The target is a bacterial hemerythrin domain-containing protein.

Target sequence: MNIFEALRNDHDKQRSLVDALIETHGDSPNRQSLMDNLKNELEEHAKFEERYFYNPLMFDDLTHEKARHSIAEHHELDELIEQLEETDMSSPAWLVTAKKLHHLVHHHLAEEEHEVFQLAGKALTESQKESLAEKYNDAMS

Starting binder sequence: HRERRRRLYRLKLYYLDRFVKIHRKLQEIRDRSRSEEIRREVNEIMERIRNVVAYYSPFEDIDQEYYNNKLREFRRLLREYERR

Modelled complex:
């Protein structure tokens, strides 16, 4: 397994969770459970994606700009998550913010998968791709 | 607090950008050197820089004294190899 496959597997989880989140209504147990799962998945993924993928990519001229941009988007995701936690789940404002998060998650993941992974594939050797996947998966387990 | 989290992200990018700059200059020295010994030594320094950054997280407190000391050390090493 290479690092791109490992990241795509977690991206699939994130898309599924955020898609389900915005289909919930009111302050319900399902909404809270989805929010808890989504927060944990997004935060752990961003932490170890930065550690084992983006931080190394900062050192290659081909990938530097995209890596830096992706790290900035992780921060934006964190801010939206905090805003959701500070907002009454039953309020219309909560859903407005949740839809912003949904949009940013999809934008961020698509950009990574369609643009960043191609550049990273040119910057990393096959051995590096396998080693980074092992480290990432071990950290996520 | 959002202000603390935003400050930590700015510090992360501040240090990342500075370590990347040093690493890039070392890479230029490595790539133009005719000496296998110098290339090996510079590669080792470049790996040390990448390892300092590897565990950097905006979700944890940043030890600025540690990172400032590392920047000072790597800048000194960069100047040393620029003379060779």

All structures and binding effects described here are computed, not measured.

## Mutant 1: L16→I

The starting binder is the first baseline. Its L16, in helix 1, rests against target M58. What does L16→I do?

The modelled interaction stays about the same, and the baseline is kept. I16 still meets M58, so either hydrophobic shape seems to fit.

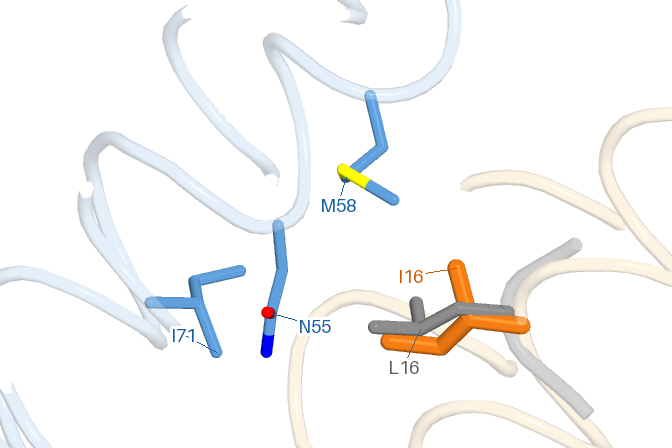
L16→I near target N55, M58 and I71, with the old side chain gray, the new one orange and target residues blue. Each close-up shows one of several predicted models, with close polar atoms joined by dashes; some don't hold up in repeat predictions, and the text doesn't count them.

## Mutant 2: K12→M, L13→M

In binder helix 1, K12 forms a salt bridge with target E50, and L13 lies against target R68 and I71. What if both become methionine?

Predicted binding hardly changes, so neither is kept. M12 only grazes E50 and I71, while M13 still contacts R68. The bridge to E50 appears dispensable here.

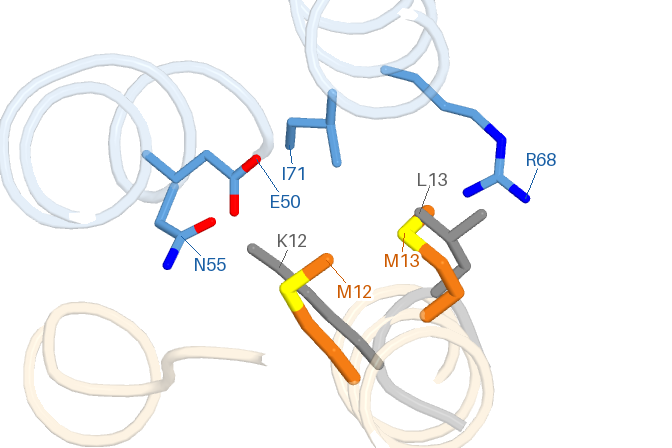
K12→M and L13→M with target E50, N55, R68 and I71.

## Mutant 3: D17→V, R24→M

Binder D17 and R24, in helix 1, form salt bridges with target R68 and D61, respectively. What follows from D17→V and R24→M?

The modelled interaction gets much weaker, and the baseline stands. Both uncharged replacements merely brush their partners, and binder V53 and Y55 lose contact with target N55 and R51. Lost charge pairing is a likely cause, though this mutant cannot separate the two bridges.

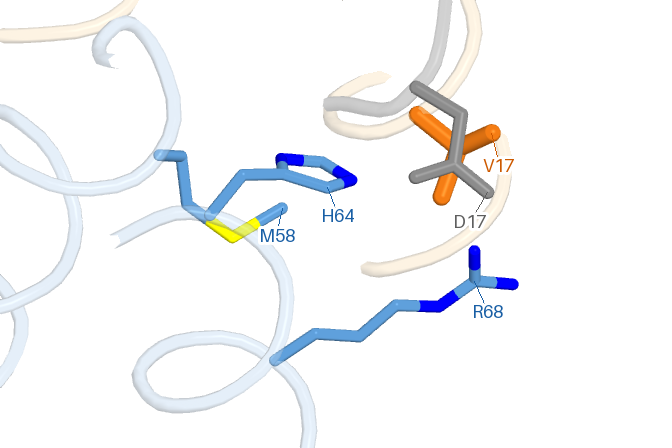
D17→V with target M58, H64 and R68.

## Mutant 4: Y9→M, K12→E

Binder Y9, in helix 1, touches target H75 and hydrogen-bonds to D78, while binder K12 pairs with target E50. How do Y9→M and K12→E fare?

The modelled interaction is about as strong as before, and neither is adopted. E12 sits near the like-charged E50, and salt bridges elsewhere disappear. However, E12 hydrogen-bonds to H75 and M9 contacts target A72 and H75, which may compensate.

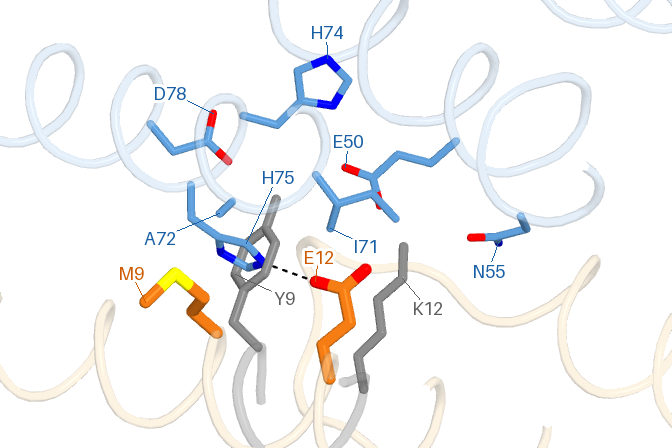
Y9→M and K12→E near target E50, A72, H75 and D78.

## Mutant 5: R2→H, Q27→Y, F59→E

In binder helix 1, R2 contacts target E82 and pairs with E86, while Q27 grazes target F59. The binder's own F59, in a loop, leans on target K47. What do R2→H, Q27→Y and F59→E do together?

They leave predicted binding level, and the baseline stays. H2 hydrogen-bonds to both glutamates, Y27 finds no lasting partner, and E59 takes over binder E60's salt bridge to K47 while approaching the like-charged target E44. Gains and losses plausibly cancel.

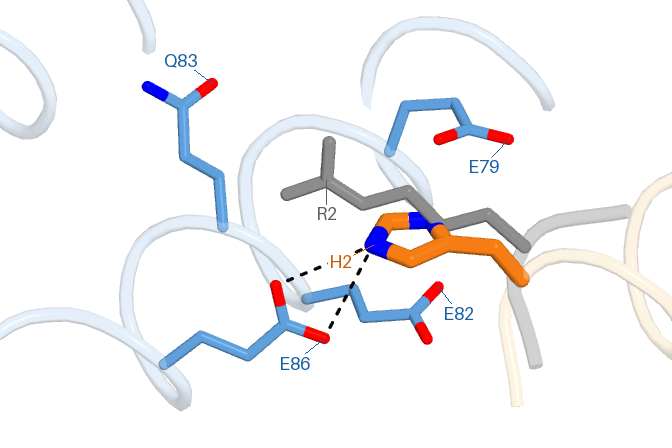
R2→H with target E79, E82, Q83 and E86.

## Mutant 6: V20→A, H23→L, Y56→K

In binder helix 1, V20 nestles against target M58, F59 and H64, and H23 also meets target F59. Binder loop residue Y56 brushes target N55. What comes of V20→A, H23→L and Y56→K?

A much weaker modelled interaction results, and all three are dropped. A20 and L23 contact only target F59, and K56 has no stable contact. Alanine may be too small to fill valine's place, but the other substitutions could share the blame.

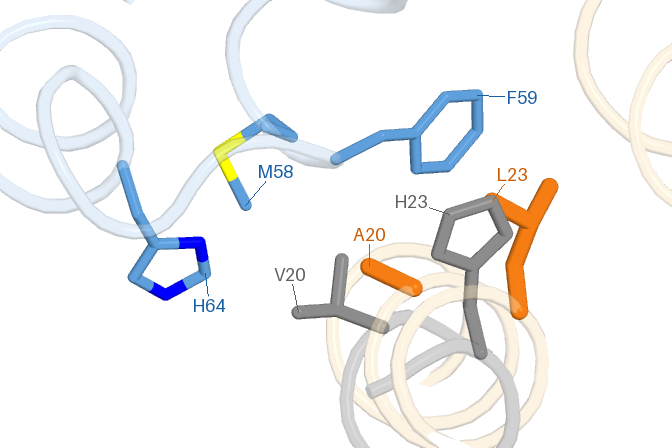
V20→A and H23→L with target M58, F59 and H64.

## Mutant 7: R2→V, Q27→F

Binder R2 engages target E82 and E86, and binder Q27 lightly touches target F59. What about R2→V with Q27→F?

The modelled interaction gets weaker, so the baseline holds. V2 contacts E82 and makes a backbone hydrogen bond to it, but the E86 bridge is gone, and F27 has no lasting contact. Hydrophobic side chains may suit these sites poorly, though neither substitution is tested alone.

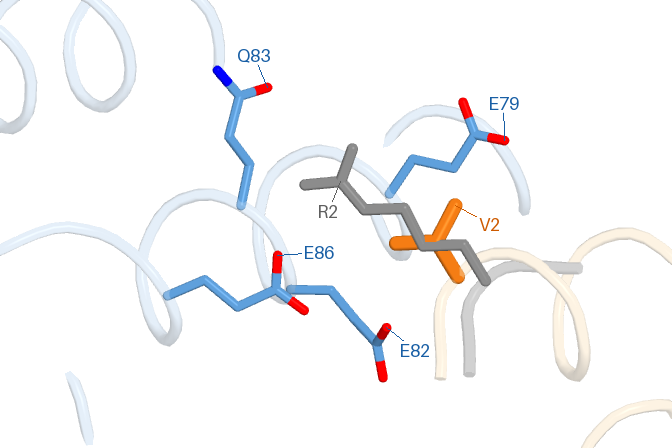
R2→V with target E79, E82, Q83 and E86.

## Mutant 8: R5→Y, R24→D, F59→H

Binder R5 and R24, in helix 1, pair with target E82 and D61, and binder F59 touches target K47. What is the effect of R5→Y, R24→D and F59→H?

The modelled interaction weakens, and none is kept. Y5 rests on E82 without a salt bridge, and D24 faces the negative D61. H59 retains K47 and hydrogen-bonds to target D78, apparently too little to offset the poorer charge match.

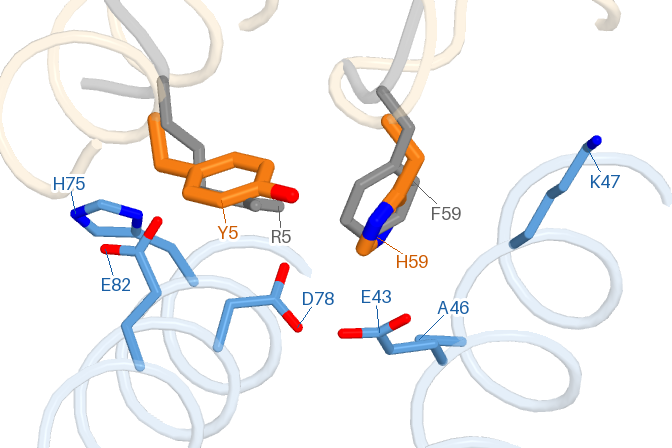
F59→H and R5→Y near target K47, H75, D78 and E82.

## Mutant 9: D17→N

Binder D17 pairs with target R68. What happens when D17→N removes the charge but preserves the size?

The modelled interaction gets weaker, and D17 stays. N17 only skims target M58 and R68. Because this substitution comes alone, it points to the negative charge as the useful feature.

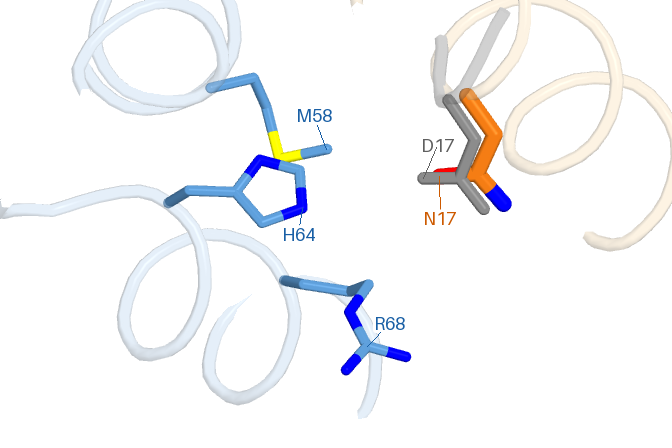
D17→N with target M58, H64 and R68.

## Mutant 10: V53→A

Binder V53, in helix 2, lies against target F59 and makes a backbone hydrogen bond to target N55. What does V53→A do?

The modelled interaction gets stronger, and this mutant becomes the baseline. A53 still touches target F59, and no new contact explains the gain. A smaller side chain may let the helix settle more comfortably.

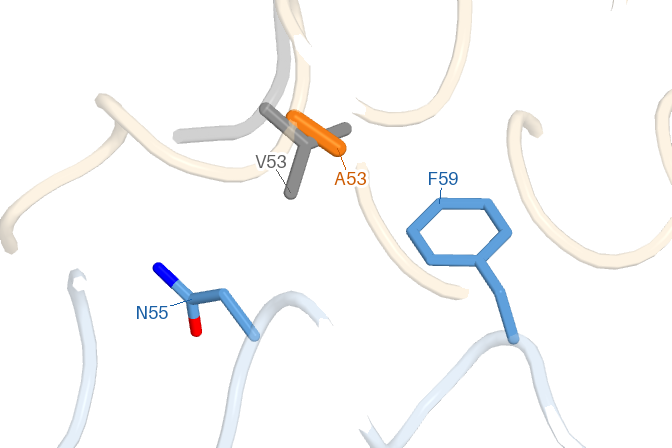
V53→A with target N55 and F59.

## Mutant 11: L13→H, F59→H

Binder L13 now contacts target R68, and binder F59 lies across target E43, A46 and K47. What if both become histidine?

Little changes in the modelled interaction, and neither is retained. H13 just brushes target R68 and I71, and H59 keeps only K47. A hydrogen bond gained between binder Y9 and target D78 may offset the reduced packing.

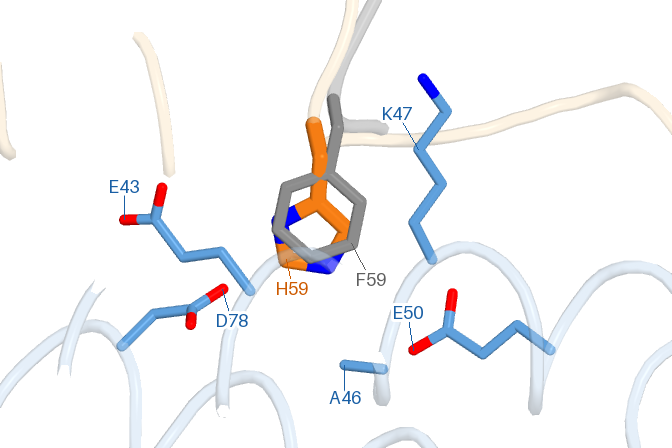
F59→H with target E43, A46, K47, E50 and D78.

## Mutant 12: V20→N

Binder V20 sits against target M58, F59 and H64. How does V20→N fare?

The modelled interaction gets much weaker, so valine remains. N20 hydrogen-bonds to the M58 backbone but packs against target F59 alone. One hydrogen bond probably cannot repay the cost of placing a polar amide in a largely hydrophobic patch.

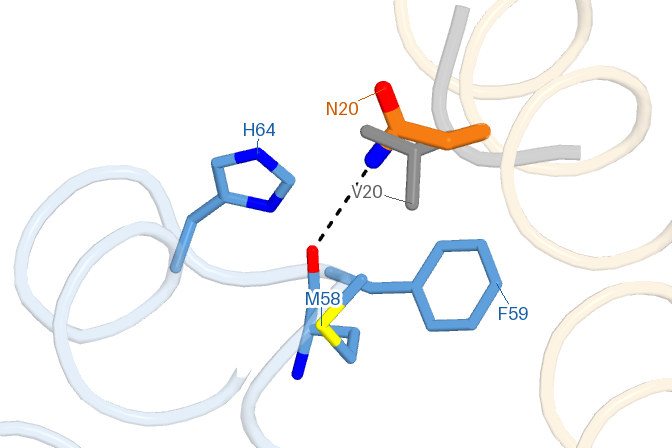
V20→N with target M58, F59 and H64.

## Mutant 13: R2→G, F19→Q, R24→M

In binder helix 1, R2 engages target E82 and E86, F19 touches target F59, and R24 pairs with target D61. What follows from R2→G, F19→Q and R24→M?

Together they strengthen the modelled interaction, and all three enter the baseline. G2 makes a backbone hydrogen bond to E82, Q19 still meets target F59, and M24 has no lasting contact. Binder R6 gains a salt bridge to E82, which may help. No single substitution can take the credit, but the bridges to E86 and D61 seem unnecessary here.

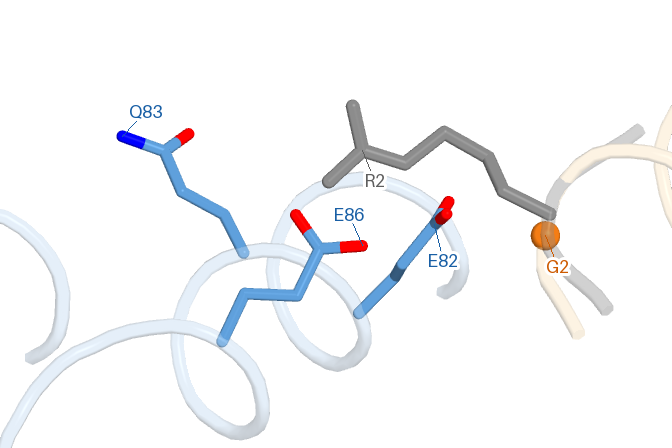
R2→G with target E82, Q83 and E86.

## Mutant 14: L13→G, D17→A

Binder L13 and D17 both engage target R68, through packing and charge respectively. What do L13→G and D17→A do?

They make the modelled interaction far weaker and are discarded. Neither new residue holds a contact, and binder K12 and V20 lose touch with target I71 and H64. Releasing R68 is the likely problem, and glycine may also loosen the helix.

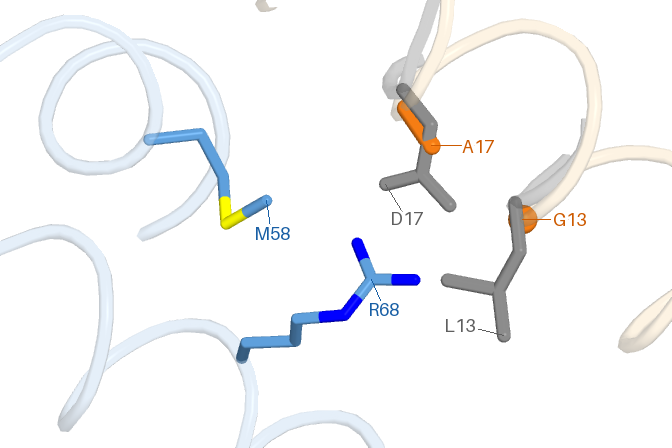
L13→G and D17→A with target M58 and R68.

## Mutant 15: L13→M, Y56→L

Binder L13 rests on target R68, and binder Y56 now makes a backbone hydrogen bond to target N55. What about L13→M with Y56→L?

The modelled interaction gets stronger, and both join the baseline. M13 and L56 keep the same partners, so the contacts do not explain the gain or show which substitution supplies it.

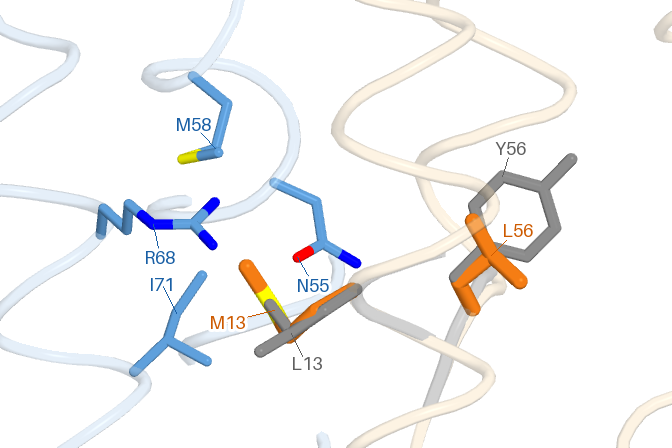
L13→M and Y56→L with target N55, M58, R68 and I71.

## Mutant 16: K12→R, R50→L, Y55→R

Binder K12 contacts target E50, N55 and I71. In binder helix 2, R50 touches target F59 and Y55 lies against target R51. What comes of K12→R, R50→L and Y55→R?

The modelled interaction weakens sharply, leaving the baseline in place. R12 and L50 preserve their contacts, but R55 has no stable partner, and binder A54 loses its backbone hydrogen bond to N55. Repulsion between R55 and R51 is a plausible, unproven cause.

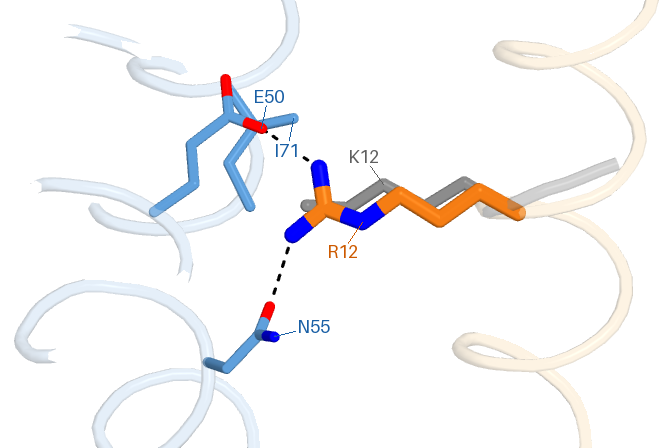
K12→R with target E50, N55 and I71.

## Mutant 17: H1→R

H1, at the binder's N-terminus, grazes target E82. What does H1→R do?

Predicted binding is essentially unchanged, and H1 stays. R1 likewise only brushes E82, perhaps because the chain end is too mobile to hold a salt bridge.

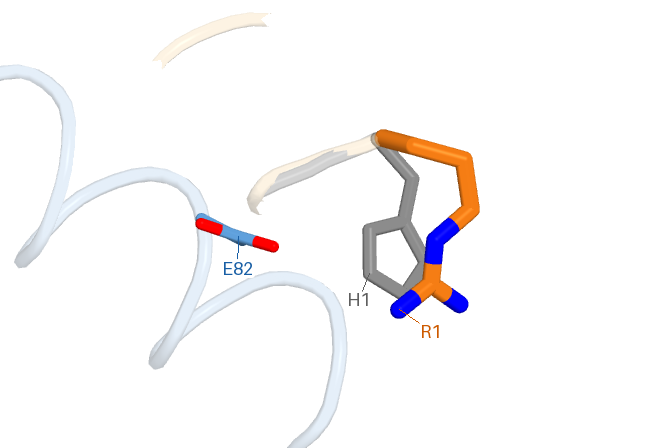
H1→R with target E82.

## Mutant 18: R50→I, F59→E

Binder R50 contacts target F59, while binder F59 covers target E43, A46 and K47. How do R50→I and F59→E fare?

The modelled interaction holds roughly steady, and the baseline is kept. I50 contacts target P56 and F59. E59 touches E43 and K47 but brings its charge near acidic target E43 and D78. Extra packing may balance that repulsion.

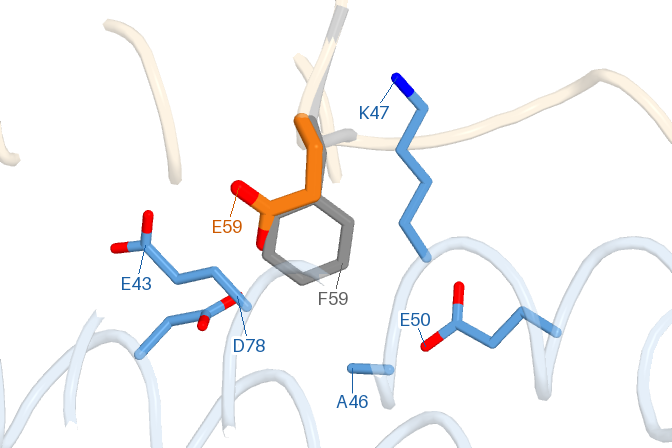
F59→E with target E43, A46, K47, E50 and D78.

## What the predictions favor

The best design is mutant 15, which carries R2→G, L13→M, F19→Q, R24→M, V53→A and Y56→L. Its modelled interaction is much stronger than the starting binder's, and its interface is predicted with confidence.

Final binder sequence: HGERRRRLYRLKMYYLDRQVKIHMKLQEIRDRSRSEEIRREVNEIMERIRNVAAYLSPFEDIDQEYYNNKLREFRRLLREYERR

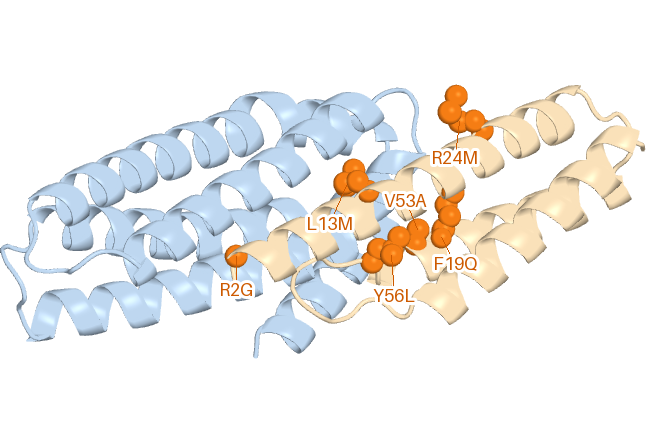
The final complex, with the target pale blue, the binder pale orange and side chains that differ from the start as orange spheres.

The predictions favor a binder that covers the hydrophobic patch at target M58 and F59. Binder L16, Q19, V20, H23, I49, R50 and A53 surround it. Valine is the preferred residue tried at position 20, leucine and isoleucine both serve at 16, and the small alanine beats valine at 53.

They also favor holding target R68 with a negative charge at binder position 17, supported by leucine or methionine at 13. Around these anchors, binder A53, A54 and L56 make backbone hydrogen bonds to target N55, binder Y55 meets target R51, and binder R5, R6 and Y9 line the target helix bearing H75 and D78. Binder positions 1, 9, 12 and 59 accept some variation, and the arginines at 2 and 24 can be replaced, although most of that evidence comes from combined substitutions.

Above all, the predictions argue against a polar residue such as asparagine at binder position 20 and against losing the charge at 17. With less certainty, because they occur only alongside other changes, they also disfavor alanine at 20, glycine at 13, and like charges facing each other, as with aspartate at 24 beside target D61 or arginine at 55 beside target R51.